The target was the 4-fold beta flower protein from Sediminibacterium.

Target sequence: MHALYNHSGELIAYQYQNALVHPENMQVLGLVLGNCVFDQRARVLGKLFQQKVYNLSGEVLASKADESMPIPDDLDTAGIIQEAWKILVLIKDHSCAWVTAKTSWAPYSLAELIYAF

Starting antibody Fv, with its heavy chain (HC) and light chain (LC) each numbered sequentially: VH: EVQLVESGGGLVQPGRSLTLSCGASGFTFSYSGMHWVRQAPGKGLEWVSGISGVLNTTGYADSVKGRFIISRDNAKNSLYLHMRSLTAEDTALYYCAKGQLSSSGTSSEIDYWGQGTLVTVSS VL: QSVLTQPPSVSAAPGQKVAISCSGSTSNKNLLPPSWYQQFPGTAPKLLLYDSNKRPSGIPDRFSGSKSGTSATLGITGLQTGDEAVYFCSTFDIRLRVFLFGGGTKLTVL

A model of the two together, with the target as the first chain:
Amino acid sequence: MHALYNHSGELIAYQYQNALVHPENMQVLGLVLGNCVFDQRARVLGKLFQQKVYNLSGEVLASKADESMPIPDDLDTAGIIQEAWKILVLIKDHSCAWVTAKTSWAPYSLAELIYAF
Amino acid sequence: EVQLVESGGGLVQPGRSLTLSCGASGFTFSYSGMHWVRQAPGKGLEWVSGISGVLNTTGYADSVKGRFIISRDNAKNSLYLHMRSLTAEDTALYYCAKGQLSSSGTSSEIDYWGQGTLVTVSS
Amino acid sequence: QSVLTQPPSVSAAPGQKVAISCSGSTSNKNLLPPSWYQQFPGTAPKLLLYDSNKRPSGIPDRFSGSKSGTSATLGITGLQTGDEAVYFCSTFDIRLRVFLFGGGTKLTVL
């Protein structure tokens, strides 16, 4: 699985297959389908392209590590897949709007979109 | 530095409407989630409503759904709670509250609270 | 929907320690790590712990947090009379996007 980081290099989440999961308890936070990033309610948060997540204005929300991390031996991979399917059934369209990628970071990160109210 | 100042509370009759306001300063209001939390006299805390900074999403406690509307004006650094069909169970001190994401970024909490504005619903 | 359960009160002598529990629904897989708030009479609540066990600046290390399964615990050691307050746990449901507060625990320092 791959780590996602904010601008300061702090861990936000892991990506396991198509699922975004909480880094400590592996709760399913959302999905990545095609290049679109969705939250638990199938709302589009942004676009994943070339190891970066962009908001709809093209600003950077997160960076994704190139290197994969080992999967913990006790990880409930079946449980993650089951929770991810609950989100998948809500998604009607896997396409998301094209964005012009910028090099600048948004003044907030993907963490604000996932974890903050 | 962070300041949250509630206003608009008072005595109202059951069935009437009231709008609460909160003026915010000392932080970037437009990126912060904001909340209303209430506390009836001698009782615990009850989350009433929240509004996100970036996604323009709203949430409501079941006890107020359909009666209360949260809104914000980012140009004025202001948070509002529009309350309709008030009942005695809505009598409480209403806090304006600022959401925070920690710098390590995987939890959601309320880091600053105003002093509250009192709403009393009585005949 | 989800309820956070706290004991209504706890007490201990100065210098002793106390633990305050907070229990959430076992069936809800969308609850984030909890926060804890301290409220003195006549004042607004104050953030005491976040992310289960992290302290904001100015909170002494005798306040600690832990979690086990669906429960969280606030631990207070070296109790002082100034610790008399009501303590609330709180969590956020990331799918429903609602905050939940426990009923509060009144701490008395005898």

Every structure and binding outcome here came from computation, not from experiment.

## Variant 1

When introduced together, HC V54I, LC F92W and LC R97M improved predicted binding over the starting design. In CDR-H2, HC I54 lay against target Y108 and L113, as valine had. In CDR-L3, LC W92 offered target F117 a broader ring, while LC M97 stayed against target R41 and F117 but gave up arginine's hydrogen bonds to the target backbone.

HC H35 also gained a hydrogen bond to the backbone of target F117, and LC D51 no longer sat near the like-charged target E24. Better nonpolar packing may have helped, though we could not credit any one mutation. All three were carried forward.

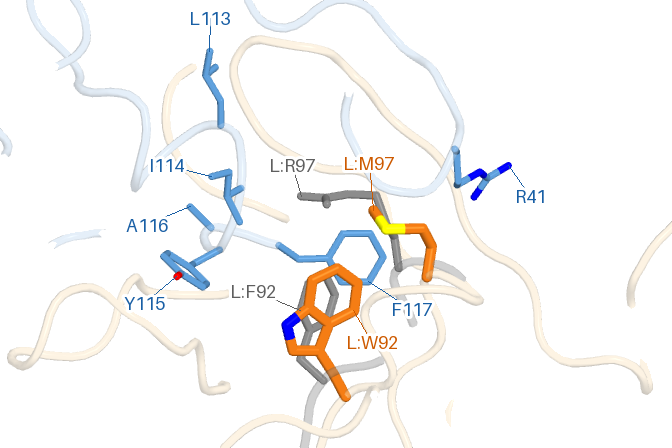
LC R97M and F92W near target R41, A116 and F117, with old side chains in gray, new ones in orange and target residues in blue. In every panel, a dashed line is a polar contact in that particular model; the text follows the consensus of the predictions, so the two can differ.

## Variant 2

For LC I94V, the predicted verdict was steady binding. In CDR-L3, isoleucine had rested on target Q27, whereas valine met target L29 and Y115 and hydrogen-bonded through its backbone to Q40. The smaller side chain seemed to trade one arrangement for an equivalent one, so isoleucine stayed.

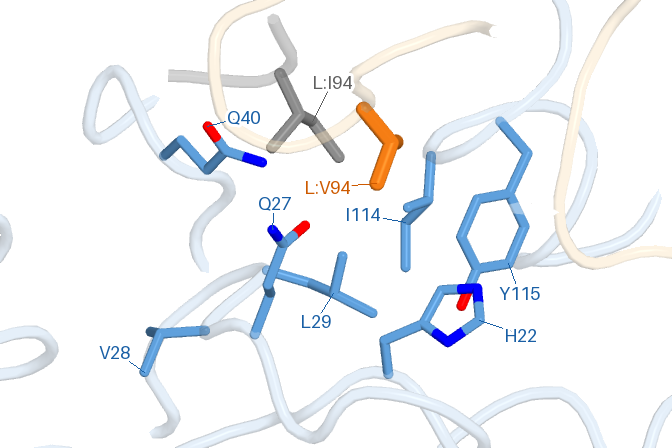
LC I94V beside target Q27, L29, Q40 and Y115.

## Variant 3

With HC I51R, HC T106S and LC N30K, binding was expected to be poorer than in the best design so far. HC 51 only grazed target F117 either way, and LC 30 kept its backbone hydrogen bond to target Q27. In CDR-H3, serine held on to target H22, P23 and Y115 but lost threonine's contact with I12. Such small shifts did not explain the decline, and the set was dropped.

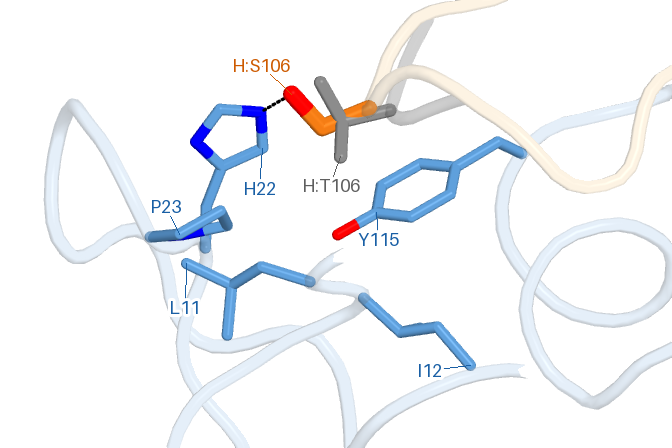
HC T106S beside target I12, H22, P23 and Y115.

## Variant 4

The HC S52I variant lost a great deal of predicted affinity. The small CDR-H2 serine had sat directly against target F117, and with isoleucine the complex could not be modelled reliably. A hydrophobic residue might seem a natural partner for phenylalanine, but there was probably no room for a branched one. Serine stayed.

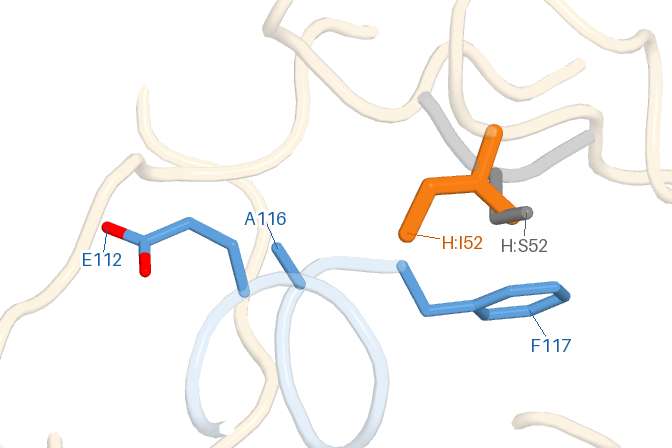
HC S52I laid onto the earlier design's pose, near target E112, A116 and F117.

## Variant 5

Introducing HC Y31F, I54Y and L101V impaired modelled binding. In CDR-H1, HC F31 still touched target P107. HC Y54 added target E112 to its neighbours Y108 and L113, and HC V101 added target A116 to E112 and Y115.

However, HC H35 lost its hydrogen bond to target F117, and LC R95 came close to target K86, another positive charge. Those costs may have outweighed the extra packing. None of the mutations was kept.

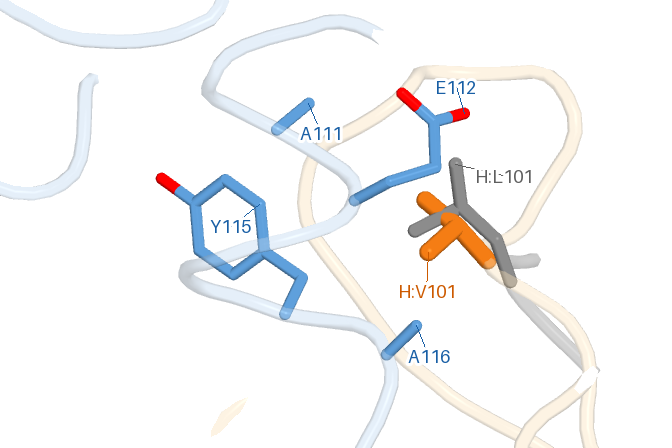
HC L101V beside target A111, E112, Y115 and A116.

## Variant 6

For HC I54W, HC S108M and LC N30E, the computed verdict was much worse binding, with no trustworthy pose. Previously, HC I54 had nestled against target Y108 and L113, HC S108 had hydrogen-bonded to the backbone of target Y115, and LC N30 had bonded to target Q27. Tryptophan or methionine may have fitted badly, but we could not separate the causes. The set was discarded.

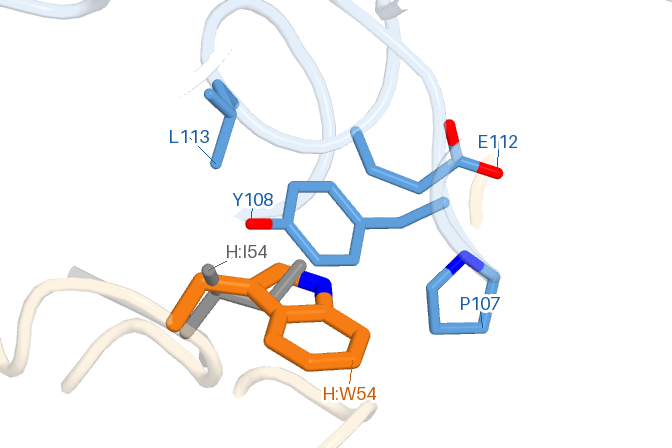
HC I54W near target P107, Y108, E112 and L113.

## Variant 7

With HC T106N, binding was predicted to be comparable. Asparagine kept the backbone hydrogen bond to target H22 and the packing against H22, P23 and Y115, while losing I12. That suggested the I12 contact was dispensable, and that its loss alone was unlikely to explain variant 3. Threonine was retained.

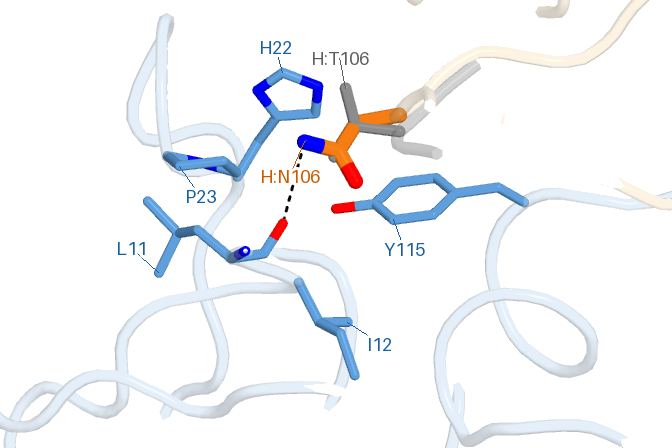
HC T106N beside target I12, H22, P23 and Y115.

## Variant 8

The variant combining HC S52V, G105F and S108T lost much of its predicted affinity and yielded no dependable complex. HC G105 had only skimmed target A111 and Y115, and HC S108 had bonded to the Y115 backbone. Valine put a branched side chain beside target F117, echoing HC S52I, although replacing a flexible loop glycine with phenylalanine could also have hurt. We kept none of them.

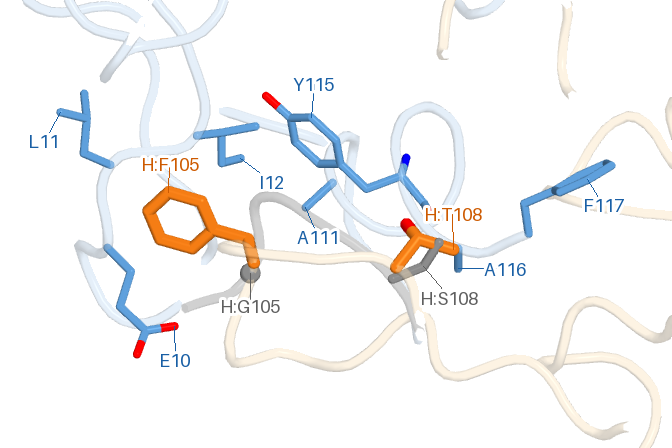
HC G105F and S108T laid onto the earlier design's pose, near target A111, Y115, A116 and F117.

## Variant 9

On its own, LC L32P impaired predicted binding. This CDR-L1 leucine had leaned on target H22, while proline merely brushed N25. HC T106 also lost its packing against target H22, and LC N30 its hydrogen bond to target Q27. Proline, shorter and more rigid, probably reshaped the loop, and new hydrogen bonds elsewhere did not compensate. Leucine stayed.

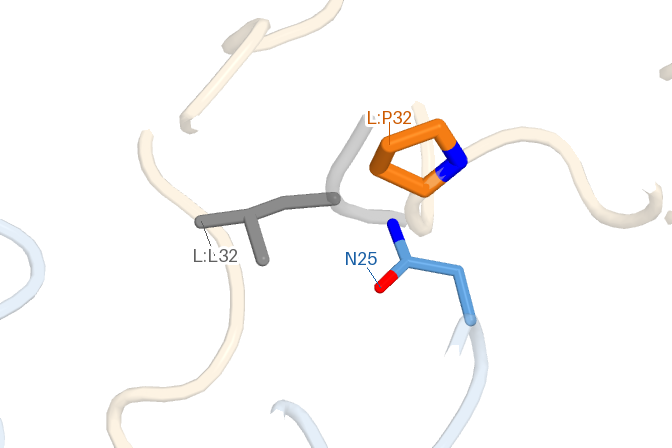
LC L32P near target N25, with the old binder laid onto the new pose.

## Variant 10

For HC L55Y, HC G99N and LC N30E, the modelled verdict was little change in binding. HC Y55 exchanged leucine's backbone hydrogen bond with target R43 for a bond to the backbone of L45, and reached L45 and L56 while keeping L113. HC N99 pressed more closely on target F117 than glycine had, but LC E30 lost the bond to target Q27. Gains and losses may have cancelled, and the best design so far stood.

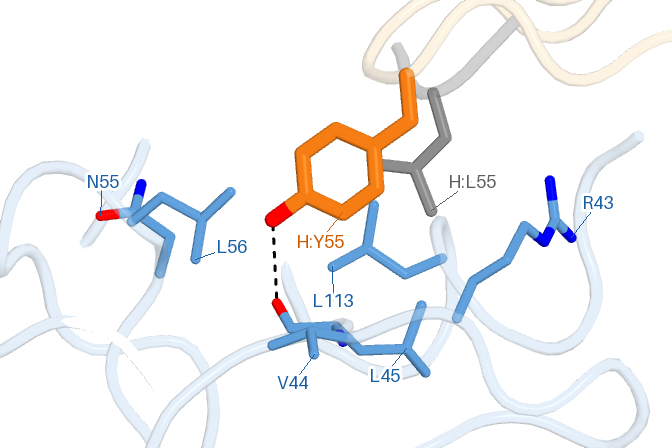
HC L55Y beside target R43, L45, L56 and L113.

## Variant 11

With HC G50V, T57Y and T106N, binding was expected to be far poorer, and no credible pose emerged. HC T106N had been tolerated alone, so suspicion fell on the CDR-H2 mutations. Valine added bulk where glycine had just bordered target F117, and tyrosine replaced a threonine that hydrogen-bonded to target R43. Either could have disturbed the fit, and the set was dropped.

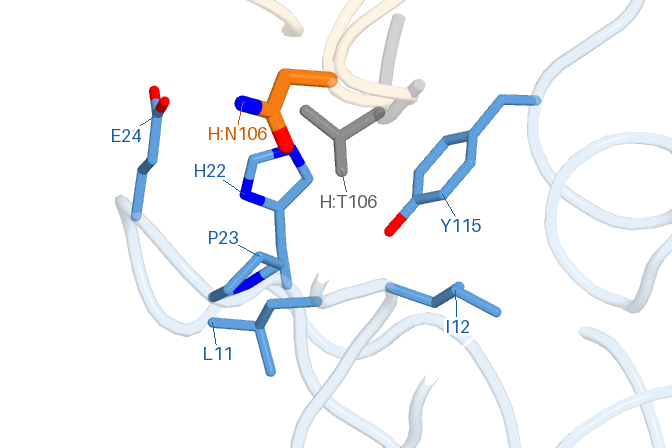
HC T106N laid onto the earlier design's pose, near target I12, H22, P23 and Y115.

## Variant 12

The LC N30G variant gained predicted affinity. The backbone hydrogen bond at this CDR-L1 position moved from target Q27 to N25, and LC I94 gained one to target Q40, though HC Y31 lost touch with target P107. Since the position bonded through its main chain, it needed no side chain to do so, and glycine's flexibility may have let the loop settle better. This became the best design so far.

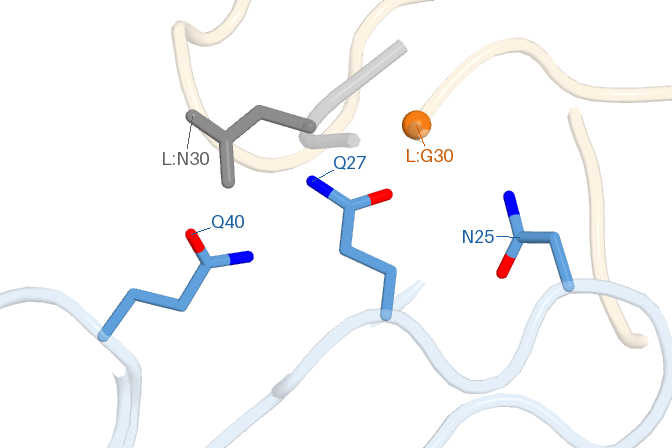
LC N30G beside target N25, Q27 and Q40.

## Variant 13

Introducing LC R95N had essentially no effect on computed binding. Both residues rested against target Q27, so a long, positive side chain appeared unnecessary at this CDR-L3 position. Nearby, LC P33 gained contact with target E24 and LC I94 lost its bond to target Q40. Arginine remained.

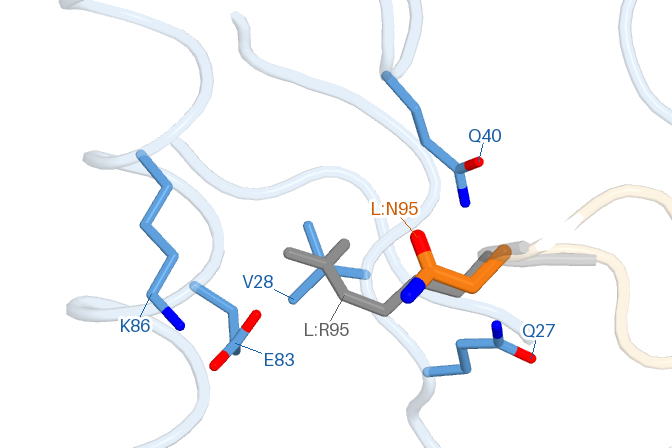
LC R95N near target Q27, Q40, E83 and K86.

## Variant 14

For LC G30Q, L32Y and W92Y, the predicted verdict was much worse binding. LC Q30 touched target N25 but lost glycine's backbone hydrogen bond, and LC Y92 kept target F117 but lost Y115. LC Y32 actually expanded its contacts, adding target Y115 and Q27, with a hydrogen bond to the latter.

Farther away, the backbone bonds from HC G53 to target A116 and from LC I94 to target Q40 disappeared. The combination seemed to unsettle the wider interface, and it was not kept.

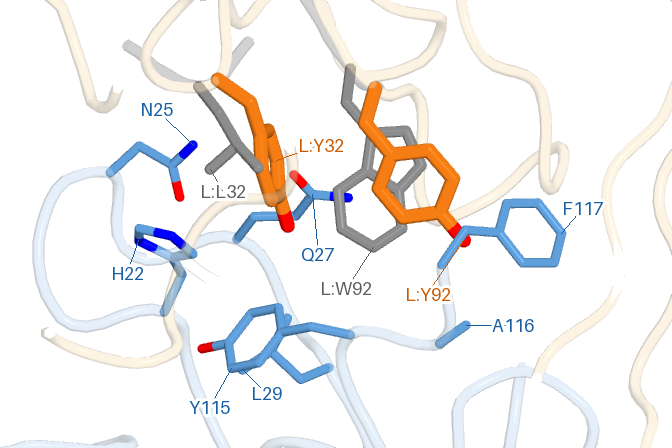
LC L32Y and W92Y near target H22, Q27, Y115 and F117.

## Variant 15

With HC G99A, HC S108Y and LC I94L, binding was predicted to be better. In CDR-H3, HC Y108 preserved serine's hydrogen bond to the backbone of target F117, while its packing shifted from F117 to A116. LC L94 kept target L29, Y115 and the bond to Q40, and also reached H22. HC A99 made no consistent target contact.

Fuller packing plausibly outweighed the lost hydrogen bond between HC H35 and target F117, though no mutation was tested alone. All three were carried forward.

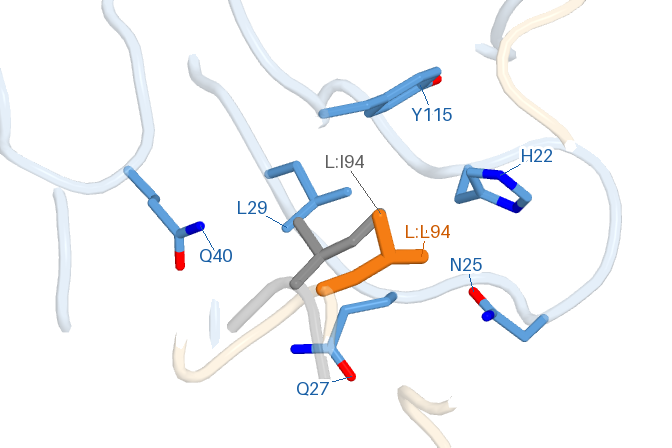
LC I94L beside target H22, L29, Q40 and Y115.

## Variant 16

The variant with HC S52G, HC T57Y and LC P33K lost predicted affinity. Glycine gave up most of serine's contact with target F117. HC Y57 still lay against target R43 and F117, but hydrogen-bonded to D39 instead of R43. LC K33 formed a salt bridge with target E24, which proline had scarcely touched.

That charge pairing apparently could not offset the losses, which included hydrogen bonds from HC T58 to target R41 and from HC S103 to target N6 and E10. The set was dropped.

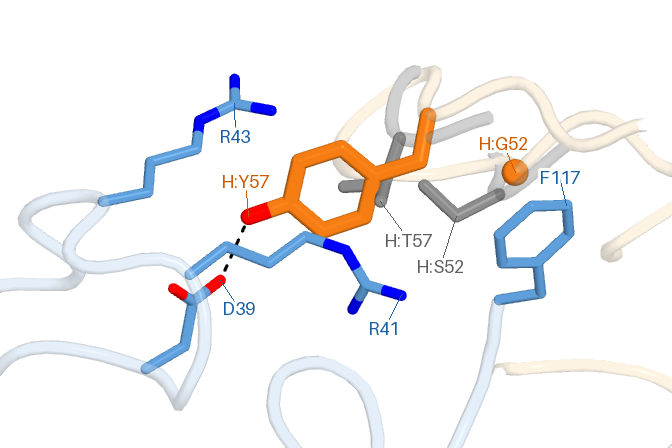
HC T57Y and S52G beside target D39, R41, R43 and F117.

## What the target wanted

The best design overall was variant 15, which carried HC V54I, G99A and S108Y with LC N30G, F92W, I94L and R97M. It had a confidently modelled interface and was predicted to bind far better than the starting design.

Final sequence: VH: EVQLVESGGGLVQPGRSLTLSCGASGFTFSYSGMHWVRQAPGKGLEWVSGISGILNTTGYADSVKGRFIISRDNAKNSLYLHMRSLTAEDTALYYCAKAQLSSSGTSYEIDYWGQGTLVTVSS VL: QSVLTQPPSVSAAPGQKVAISCSGSTSNKGLLPPSWYQQFPGTAPKLLLYDSNKRPSGIPDRFSGSKSGTSATLGITGLQTGDEAVYFCSTWDLRLMVFLFGGGTKLTVL

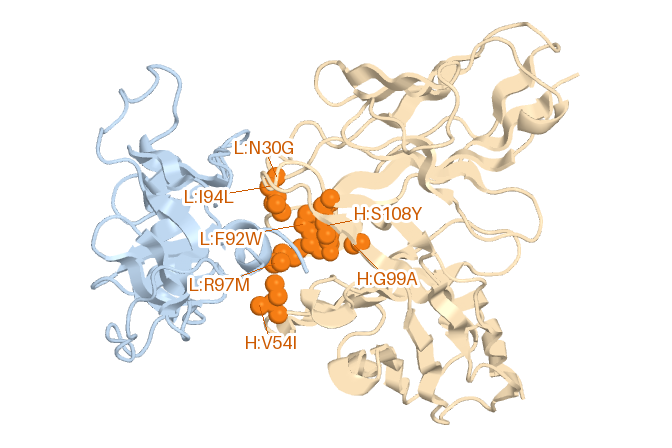
The whole final complex, with the target in pale blue, the binder in pale orange and side chains that differ from the start as orange spheres.

The predictions favored a close fit around the target's last residues, Y115, A116 and F117. Large aromatics at HC 108 and LC 92 both packed there and hydrogen-bonded to the backbone, supported by LC M97, HC H35 and a small serine at HC 52. Aliphatic side chains suited the flanks, with HC I54 and L55 against target L113, HC L101 against target A111 and E112, and LC L94 against target H22, L29 and Y115. Most of these residues were tested only in groups or left unchanged.

Polar contacts completed the interface, from HC T57 and T58 to target R43 and R41, and from HC S103 to target N6 and E10. Glycine at LC 30 was the only mutation predicted to help by itself, while HC 106 and LC 95 each tolerated asparagine.

The predictions argued most directly against isoleucine at HC 52 and proline at LC 32. More tentatively, they disfavored aromatics at HC 54 and added bulk at the HC 50 and 105 glycines. An extra contact, even a salt bridge, did not ensure better predicted binding when hydrogen bonds elsewhere were lost.